The target was an ABM domain-containing protein from Candidatus Heimdallarchaeota archaeon LC_3. Its binding site comprised a helical stretch, the loop that follows it and the adjoining strands, offering a mix of hydrophobic side chains and polar groups.

Target sequence: MVHITISYSVEDYDKWNSTFNFHSETRKKAGCLSATVYVNPDDRNSLNILFEWDSKENFNKFLSNPELKEGMAKSGLTSQPTIKFWDLHKE

The binder was a nanobody (VHH) of 117 residues, which started as: EVQLVESGGGLVQPGGSLRLSCVGSGRISDVLMMGWYRQAPGQEPEFLARILGETSTYYADSVKGRFTISRDLAKSTVYLQMDYLKPEDTAVYYCNAWILVGQTNAWGQGTQVTVSS

This is the structural model for those sequences.
Amino acid sequence: MVHITISYSVEDYDKWNSTFNFHSETRKKAGCLSATVYVNPDDRNSLNILFEWDSKENFNKFLSNPELKEGMAKSGLTSQPTIKFWDLHKE
Amino acid sequence: EVQLVESGGGLVQPGGSLRLSCVGSGRISDVLMMGWYRQAPGQEPEFLARILGETSTYYADSVKGRFTISRDLAKSTVYLQMDYLKPEDTAVYYCNAWILVGQTNAWGQGTQVTVSS
């Protein structure tokens, strides 16, 4: 299991949110275990999404999916995404 | 492994127009976003426009209404149409490709645009 944050800006949060929720099952089938959406309190079009995925390999495979690129274009991204991988710190 | 080559820069009078081209080669299918930036001497690079897919475009406020980004997927080419050019638009213009997997940028070498009488 891997923890991932993806941050970016969008033109319209509601348009993005509808597209994001529409693809929820596609992410789950690809190996997504959870998604938690955070918005900047001063600009709800500025997003930070915390994901858990079953593996880095499956996440990277999902990033190469052409349907994802189409969905991102329809979501109205205005910035380049920033993707970071994290370990849960408890040890 | 994505290479970008810009062309179409040059000297133009105020109020004139130019069309920049950016031809991509290599692993173009990996590119999520294409865009244009510019940099004048002594200044930080400035974002101008970006395109996702065929028609999803976004512009900086400074150029909205004057600049138009478009692409020809069959030719792996991105364009920047620049209308009503001003002396303040004088800069080196760079094409950018952003690749989601690995989060890497590819940049062209730049093309000079000079707006002067």

All structures and binding effects described here were predicted by computation, and none was measured. Residues are numbered sequentially along each chain, not by an antibody scheme. Each candidate was made from the best design so far, called the working design, and compared with it.

## Candidate 1: S29K

Ser29, in the binder's CDR1 loop, made a backbone hydrogen bond to the target's Lys69. S29K had no appreciable effect on predicted binding and was set aside. Lysine kept the bond, probably because a backbone contact depends little on the side chain.

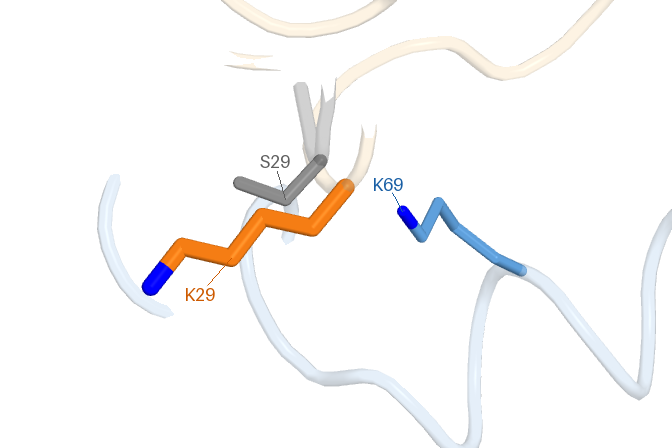
S29K beside target Lys69, with the old side chain gray, the new one orange and the target blue. The close-ups each come from a single predicted structure, whose polar contacts are dashed; the description keeps to bonds found in a majority of the models.

## Candidate 2: Y58T

In CDR2, Tyr58 lay against the target's Thr78. Y58T improved predicted binding and entered the working design. Threonine still met Thr78, and binder Leu52 gained contact with target Leu77. The smaller side chain may have let CDR2 settle more comfortably.

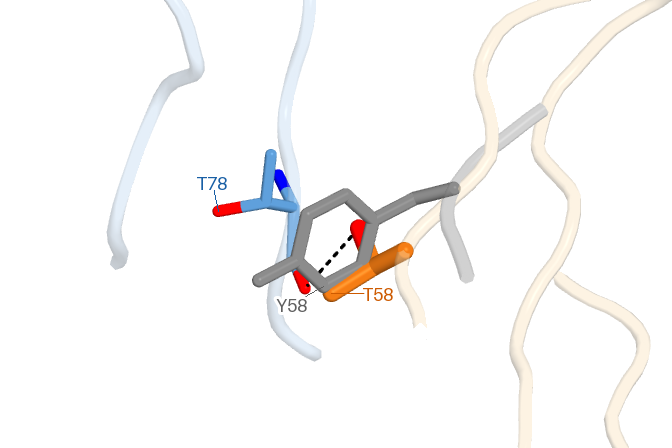
Y58T beside target Thr78.

## Candidate 3: L32V

Leu32 of CDR1 touched the target's Lys69, Met72 and Pro81. All told, the L32V variant was predicted to bind more weakly, and it was dropped. Valine reached only Met72, and binder Trp98 lost its hydrogen bond to target Gln80. Valine was probably too short to fill the space.

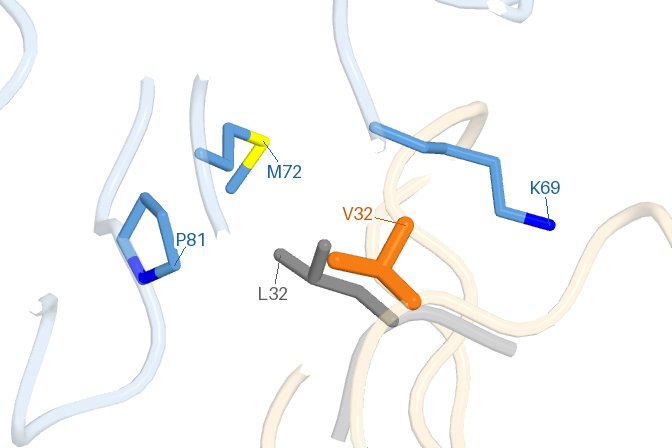
L32V with target Lys69, Met72 and Pro81.

## Candidate 4: L32E

L32E put a negative charge where the same leucine met Lys69, Met72 and Pro81. In silico, affinity declined relative to the working design, so leucine stayed. Glutamate formed a salt bridge with target Lys69 but left Met72 and Pro81. The charge pair apparently did not repay the lost hydrophobic packing.

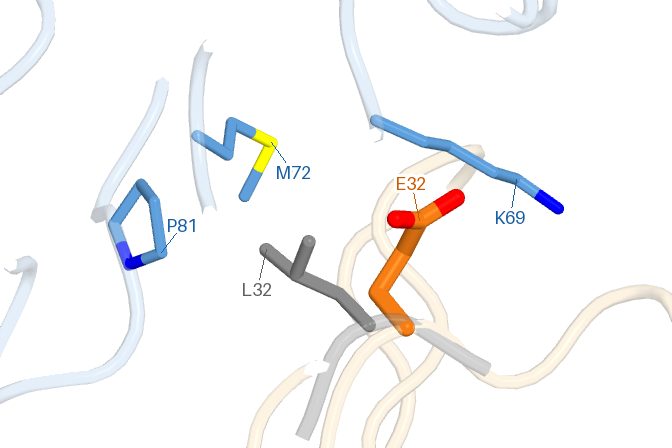
L32E with target Lys69, Met72 and Pro81.

## Candidate 5: W98F

Trp98, in CDR3, covered the target's Gln80 and Pro81 and hydrogen-bonded to Gln80. W98F made modelled binding stronger and was carried forward. Phenylalanine kept the packing without the bond, while binder Asn105 now bonded to Gln80 and binder Gln103 reached target Thr82. The smaller ring may have let these neighbours move in.

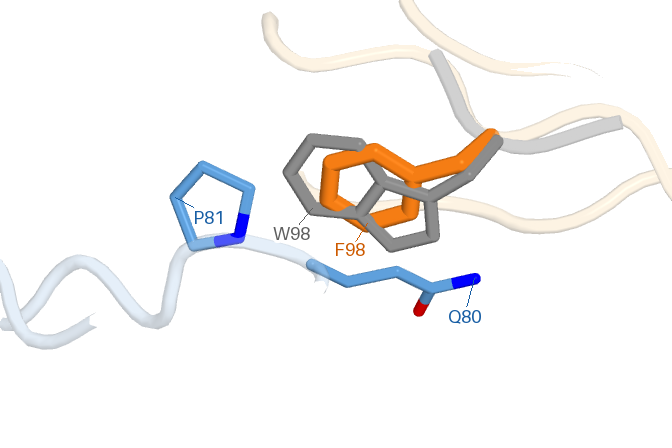
W98F beside target Gln80 and Pro81.

## Candidate 6: F98L

F98L removed the new ring that rested on target Gln80 and Pro81. The model suggested that this left affinity far lower than before, and Phe98 was retained. Leucine touched Gln80 but missed Pro81. Aromatic faces often pack well against proline, so the position seemed to want a ring, preferably a compact one.

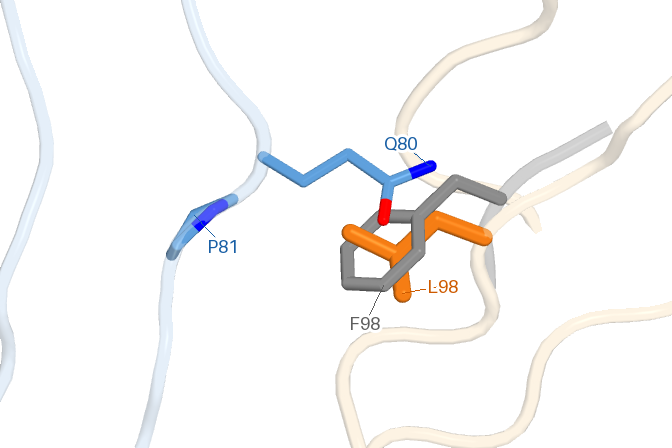
F98L beside target Gln80 and Pro81.

## Candidate 7: S29T

S29T added a methyl group to binder Ser29, whose backbone bonded to target Lys69. Relative to the working design, it seemed to leave predicted complex formation unaffected, and it was not adopted. The bond persisted, as with lysine, again suggesting that this side chain mattered little.

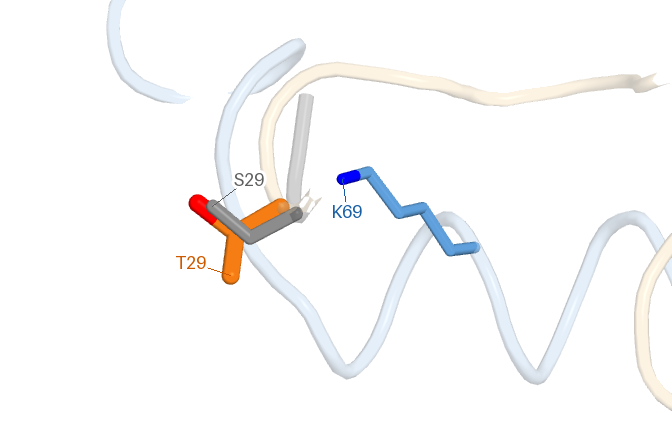
S29T near target Lys69.

## Candidate 8: L52F

Leu52 of CDR2 sat against the target's Ala73. L52F greatly weakened predicted binding and was discarded. Phenylalanine touched target Met72 and Leu77 as well as Ala73, so the contacts alone did not explain the loss. The ring may have been too bulky to sit well against the helix.

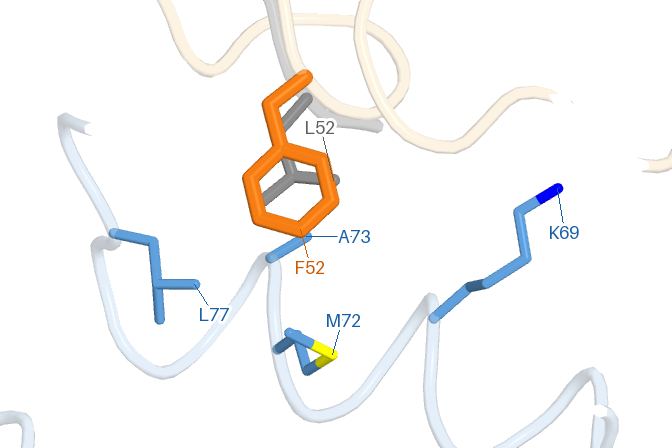
L52F with target Met72, Ala73 and Leu77.

## Candidate 9: L52W

L52W placed a larger ring where that leucine met Ala73. All told, the variant was expected to bind far more weakly, and Leu52 remained. Tryptophan contacted target Ala73, Leu77 and Thr78 and hydrogen-bonded to the Leu77 backbone. However, binder Arg50, Thr58 and Asn105 lost their respective contacts with target Ser79, Thr78 and Gln80. Both aromatic results pointed toward crowding.

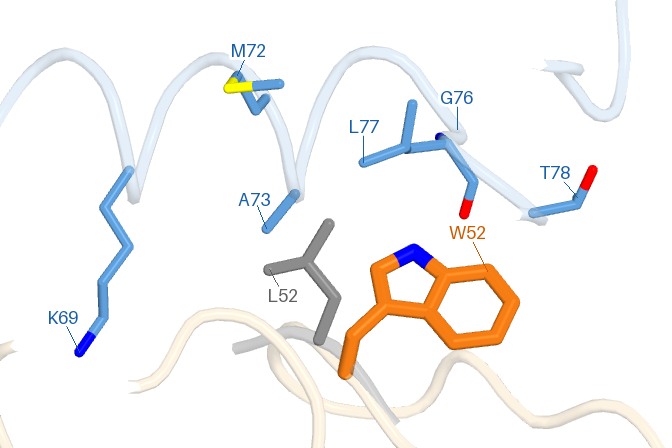
L52W with target Ala73, Leu77 and Thr78.

## Candidate 10: Q103L

Gln103 of CDR3 lay along the target's Thr82 and Ile83, hydrogen-bonding to the Ile83 backbone. Q103L made computed binding essentially no different, so glutamine stayed. Leucine gave up the bond and Thr82 but touched target Leu63 and Ile83, and packing shifted around binder Leu32, Leu52 and Leu100. Hydrophobic gains plausibly balanced the losses.

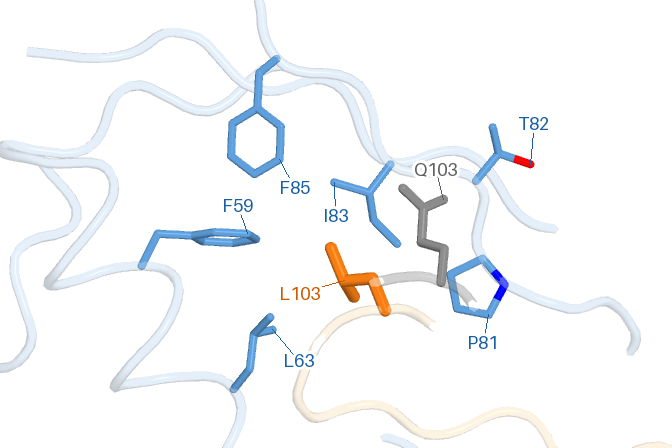
Q103L with target Leu63, Thr82 and Ile83.

## Candidate 11: R50I

In CDR2, Arg50 hydrogen-bonded to the backbone of target Thr78 and leaned on Ser79. The model put affinity lower than before with R50I, which was rejected. Isoleucine touched both residues, but its side chain could not donate a hydrogen bond, a likely cause of the decline. Binder Gln103 also lost contact with target Thr82.

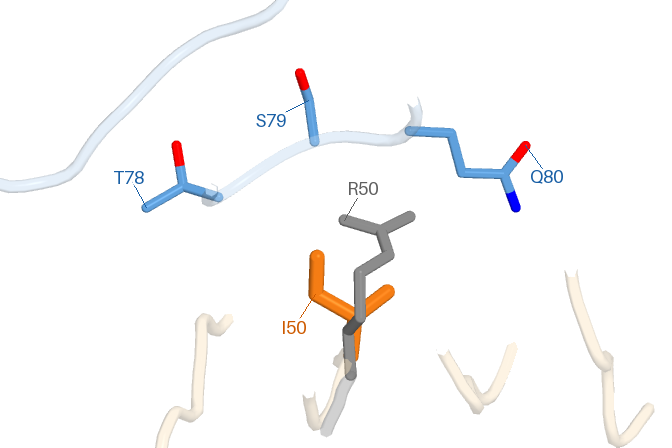
R50I beside target Thr78, Ser79 and Gln80.

## Candidate 12: R50T

R50T substituted a short polar residue for the arginine that reached Thr78 and Ser79. Relative to the working design, it was predicted to disfavor complex formation, and Arg50 was kept. Threonine only grazed target Thr78. Taken with isoleucine, this suggested a need for both length and a hydrogen-bond donor.

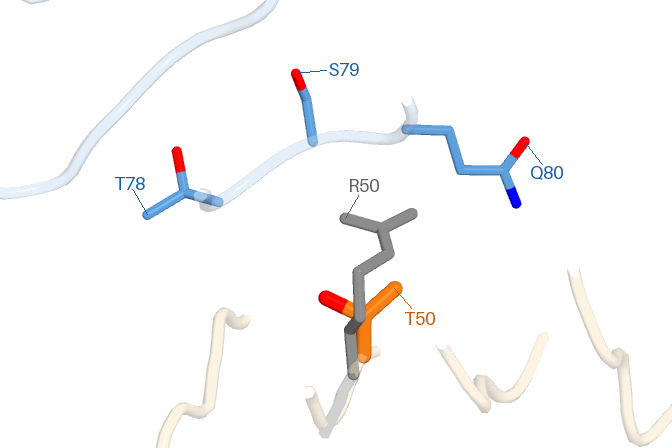
R50T beside target Thr78, Ser79 and Gln80.

## Candidate 13: N105D

Asn105 of CDR3 hydrogen-bonded to the target's Gln80. N105D sharply weakened predicted binding and was dropped. The variant could not be placed reliably on the target, so its contacts were unknown. Aspartate resembles asparagine in shape but lacks its donor group and carries a charge, and either difference might have been responsible.

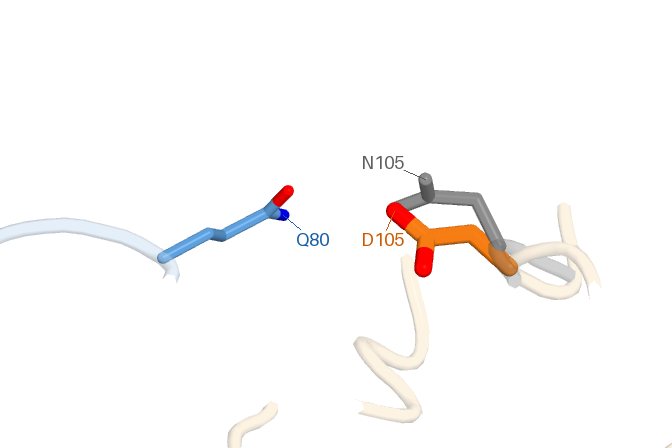
N105D near target Gln80, with the variant overlaid on the earlier design's pose.

## Candidate 14: V31E

Val31, in CDR1, made a backbone hydrogen bond to target Lys69. Overall, the V31E variant bound far more weakly in the model and was set aside. Glutamate hardly met Lys69 despite their opposite charges. Binder Ser29 and Leu32 also lost that lysine, and binder Met33 left target Leu77, although Leu32 gained target Ala73. The edit probably shifted the loop.

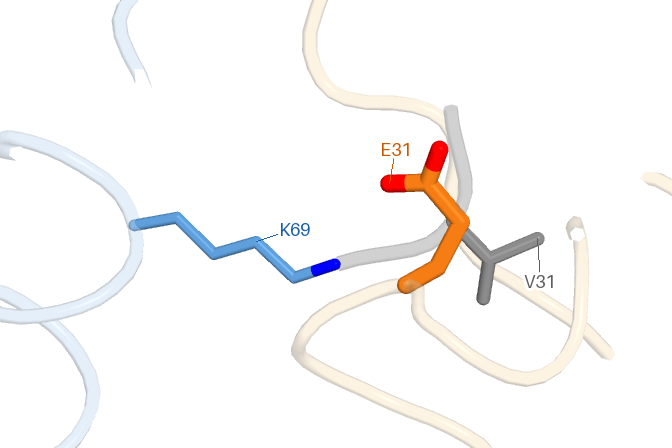
V31E near target Lys69.

## Candidate 15: D30E

The neighbouring binder residue, Asp30, only brushed target Lys69. In silico, the D30E variant's affinity was on par with the working design, which stood unchanged. The longer acid made equally marginal contact, so there was presumably little to gain or lose.

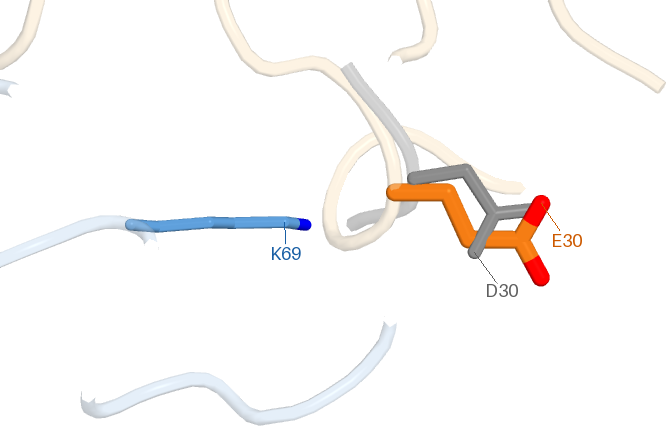
D30E near target Lys69.

## Candidate 16: T58E

T58E replaced the CDR2 threonine that rested against target Thr78. It made predicted binding weaker and was not kept. Glutamate still touched Thr78, but binder Arg50 lost contact with target Ser79. Since threonine outperformed both tyrosine and glutamate, a small, neutral residue seemed to fit best.

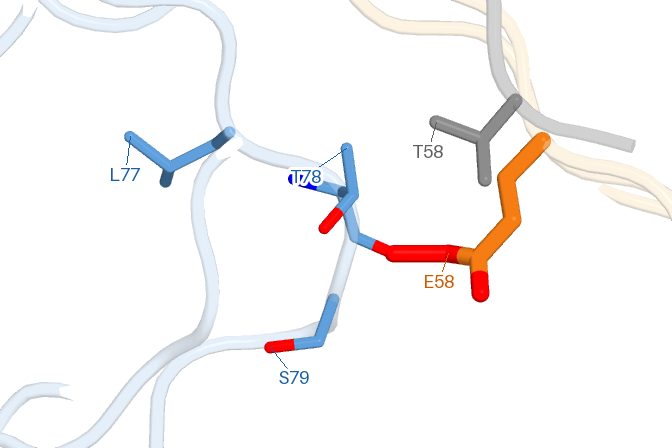
T58E with target Leu77, Thr78 and Ser79.

## Candidate 17: Q103F

Q103F put a ring in place of binder Gln103, which touched target Thr82 and Ile83 and bonded to the latter's backbone. The model suggested that affinity was higher than before, and the edit was adopted. Phenylalanine lost the bond but spread across target Ile6, Leu63, Pro81, Thr82 and Ile83.

Elsewhere, binder Leu52 gained target Gly76, binder Leu100 traded Pro81 for Leu68, and binder Leu32 left Lys69 and Pro81. The same shifts had accompanied Q103L, so the ring's broader coverage was the likelier source of the gain.

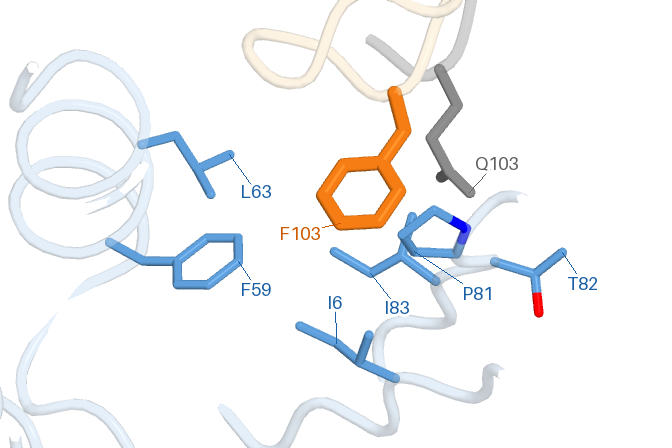
Q103F with target Ile6, Leu63, Pro81, Thr82 and Ile83.

## The final design

The best design overall was Y58T+W98F+Q103F. It had a confidently modelled interface and was predicted to bind far better than the starting nanobody.

Final sequence: EVQLVESGGGLVQPGGSLRLSCVGSGRISDVLMMGWYRQAPGQEPEFLARILGETSTTYADSVKGRFTISRDLAKSTVYLQMDYLKPEDTAVYYCNAFILVGFTNAWGQGTQVTVSS

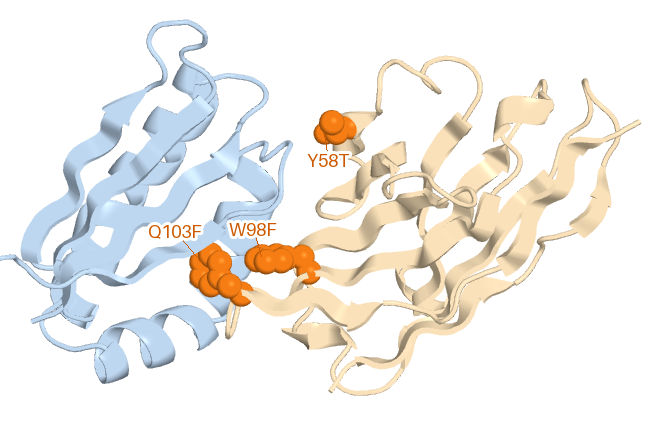
The final complex, with the target pale blue, the binder pale orange and the side chains changed by Y58T+W98F+Q103F as orange spheres.

Against this target, the predictions favored phenylalanine at binder position 98, over target Gln80 and Pro81, and at 103, across the hydrophobic patch around target Leu63 and Ile83. They also favored hydrogen-bond donors facing the target's loop, namely Arg50 for the Thr78 backbone and Asn105 for Gln80. Leucine suited binder positions 32 and 52, and a small, neutral threonine suited 58. Binder Met33, Asn96, Leu100 and Val101 also lined the interface but were never varied, while positions 29 and 30 tolerated the edits tried.

The predictions disfavored aromatic bulk at binder position 52, shorter side chains at 32 and 50, loss of the ring at 98, and new acidic residues at 31, 32, 58 and 105, even where the target's Lys69 offered an opposite charge.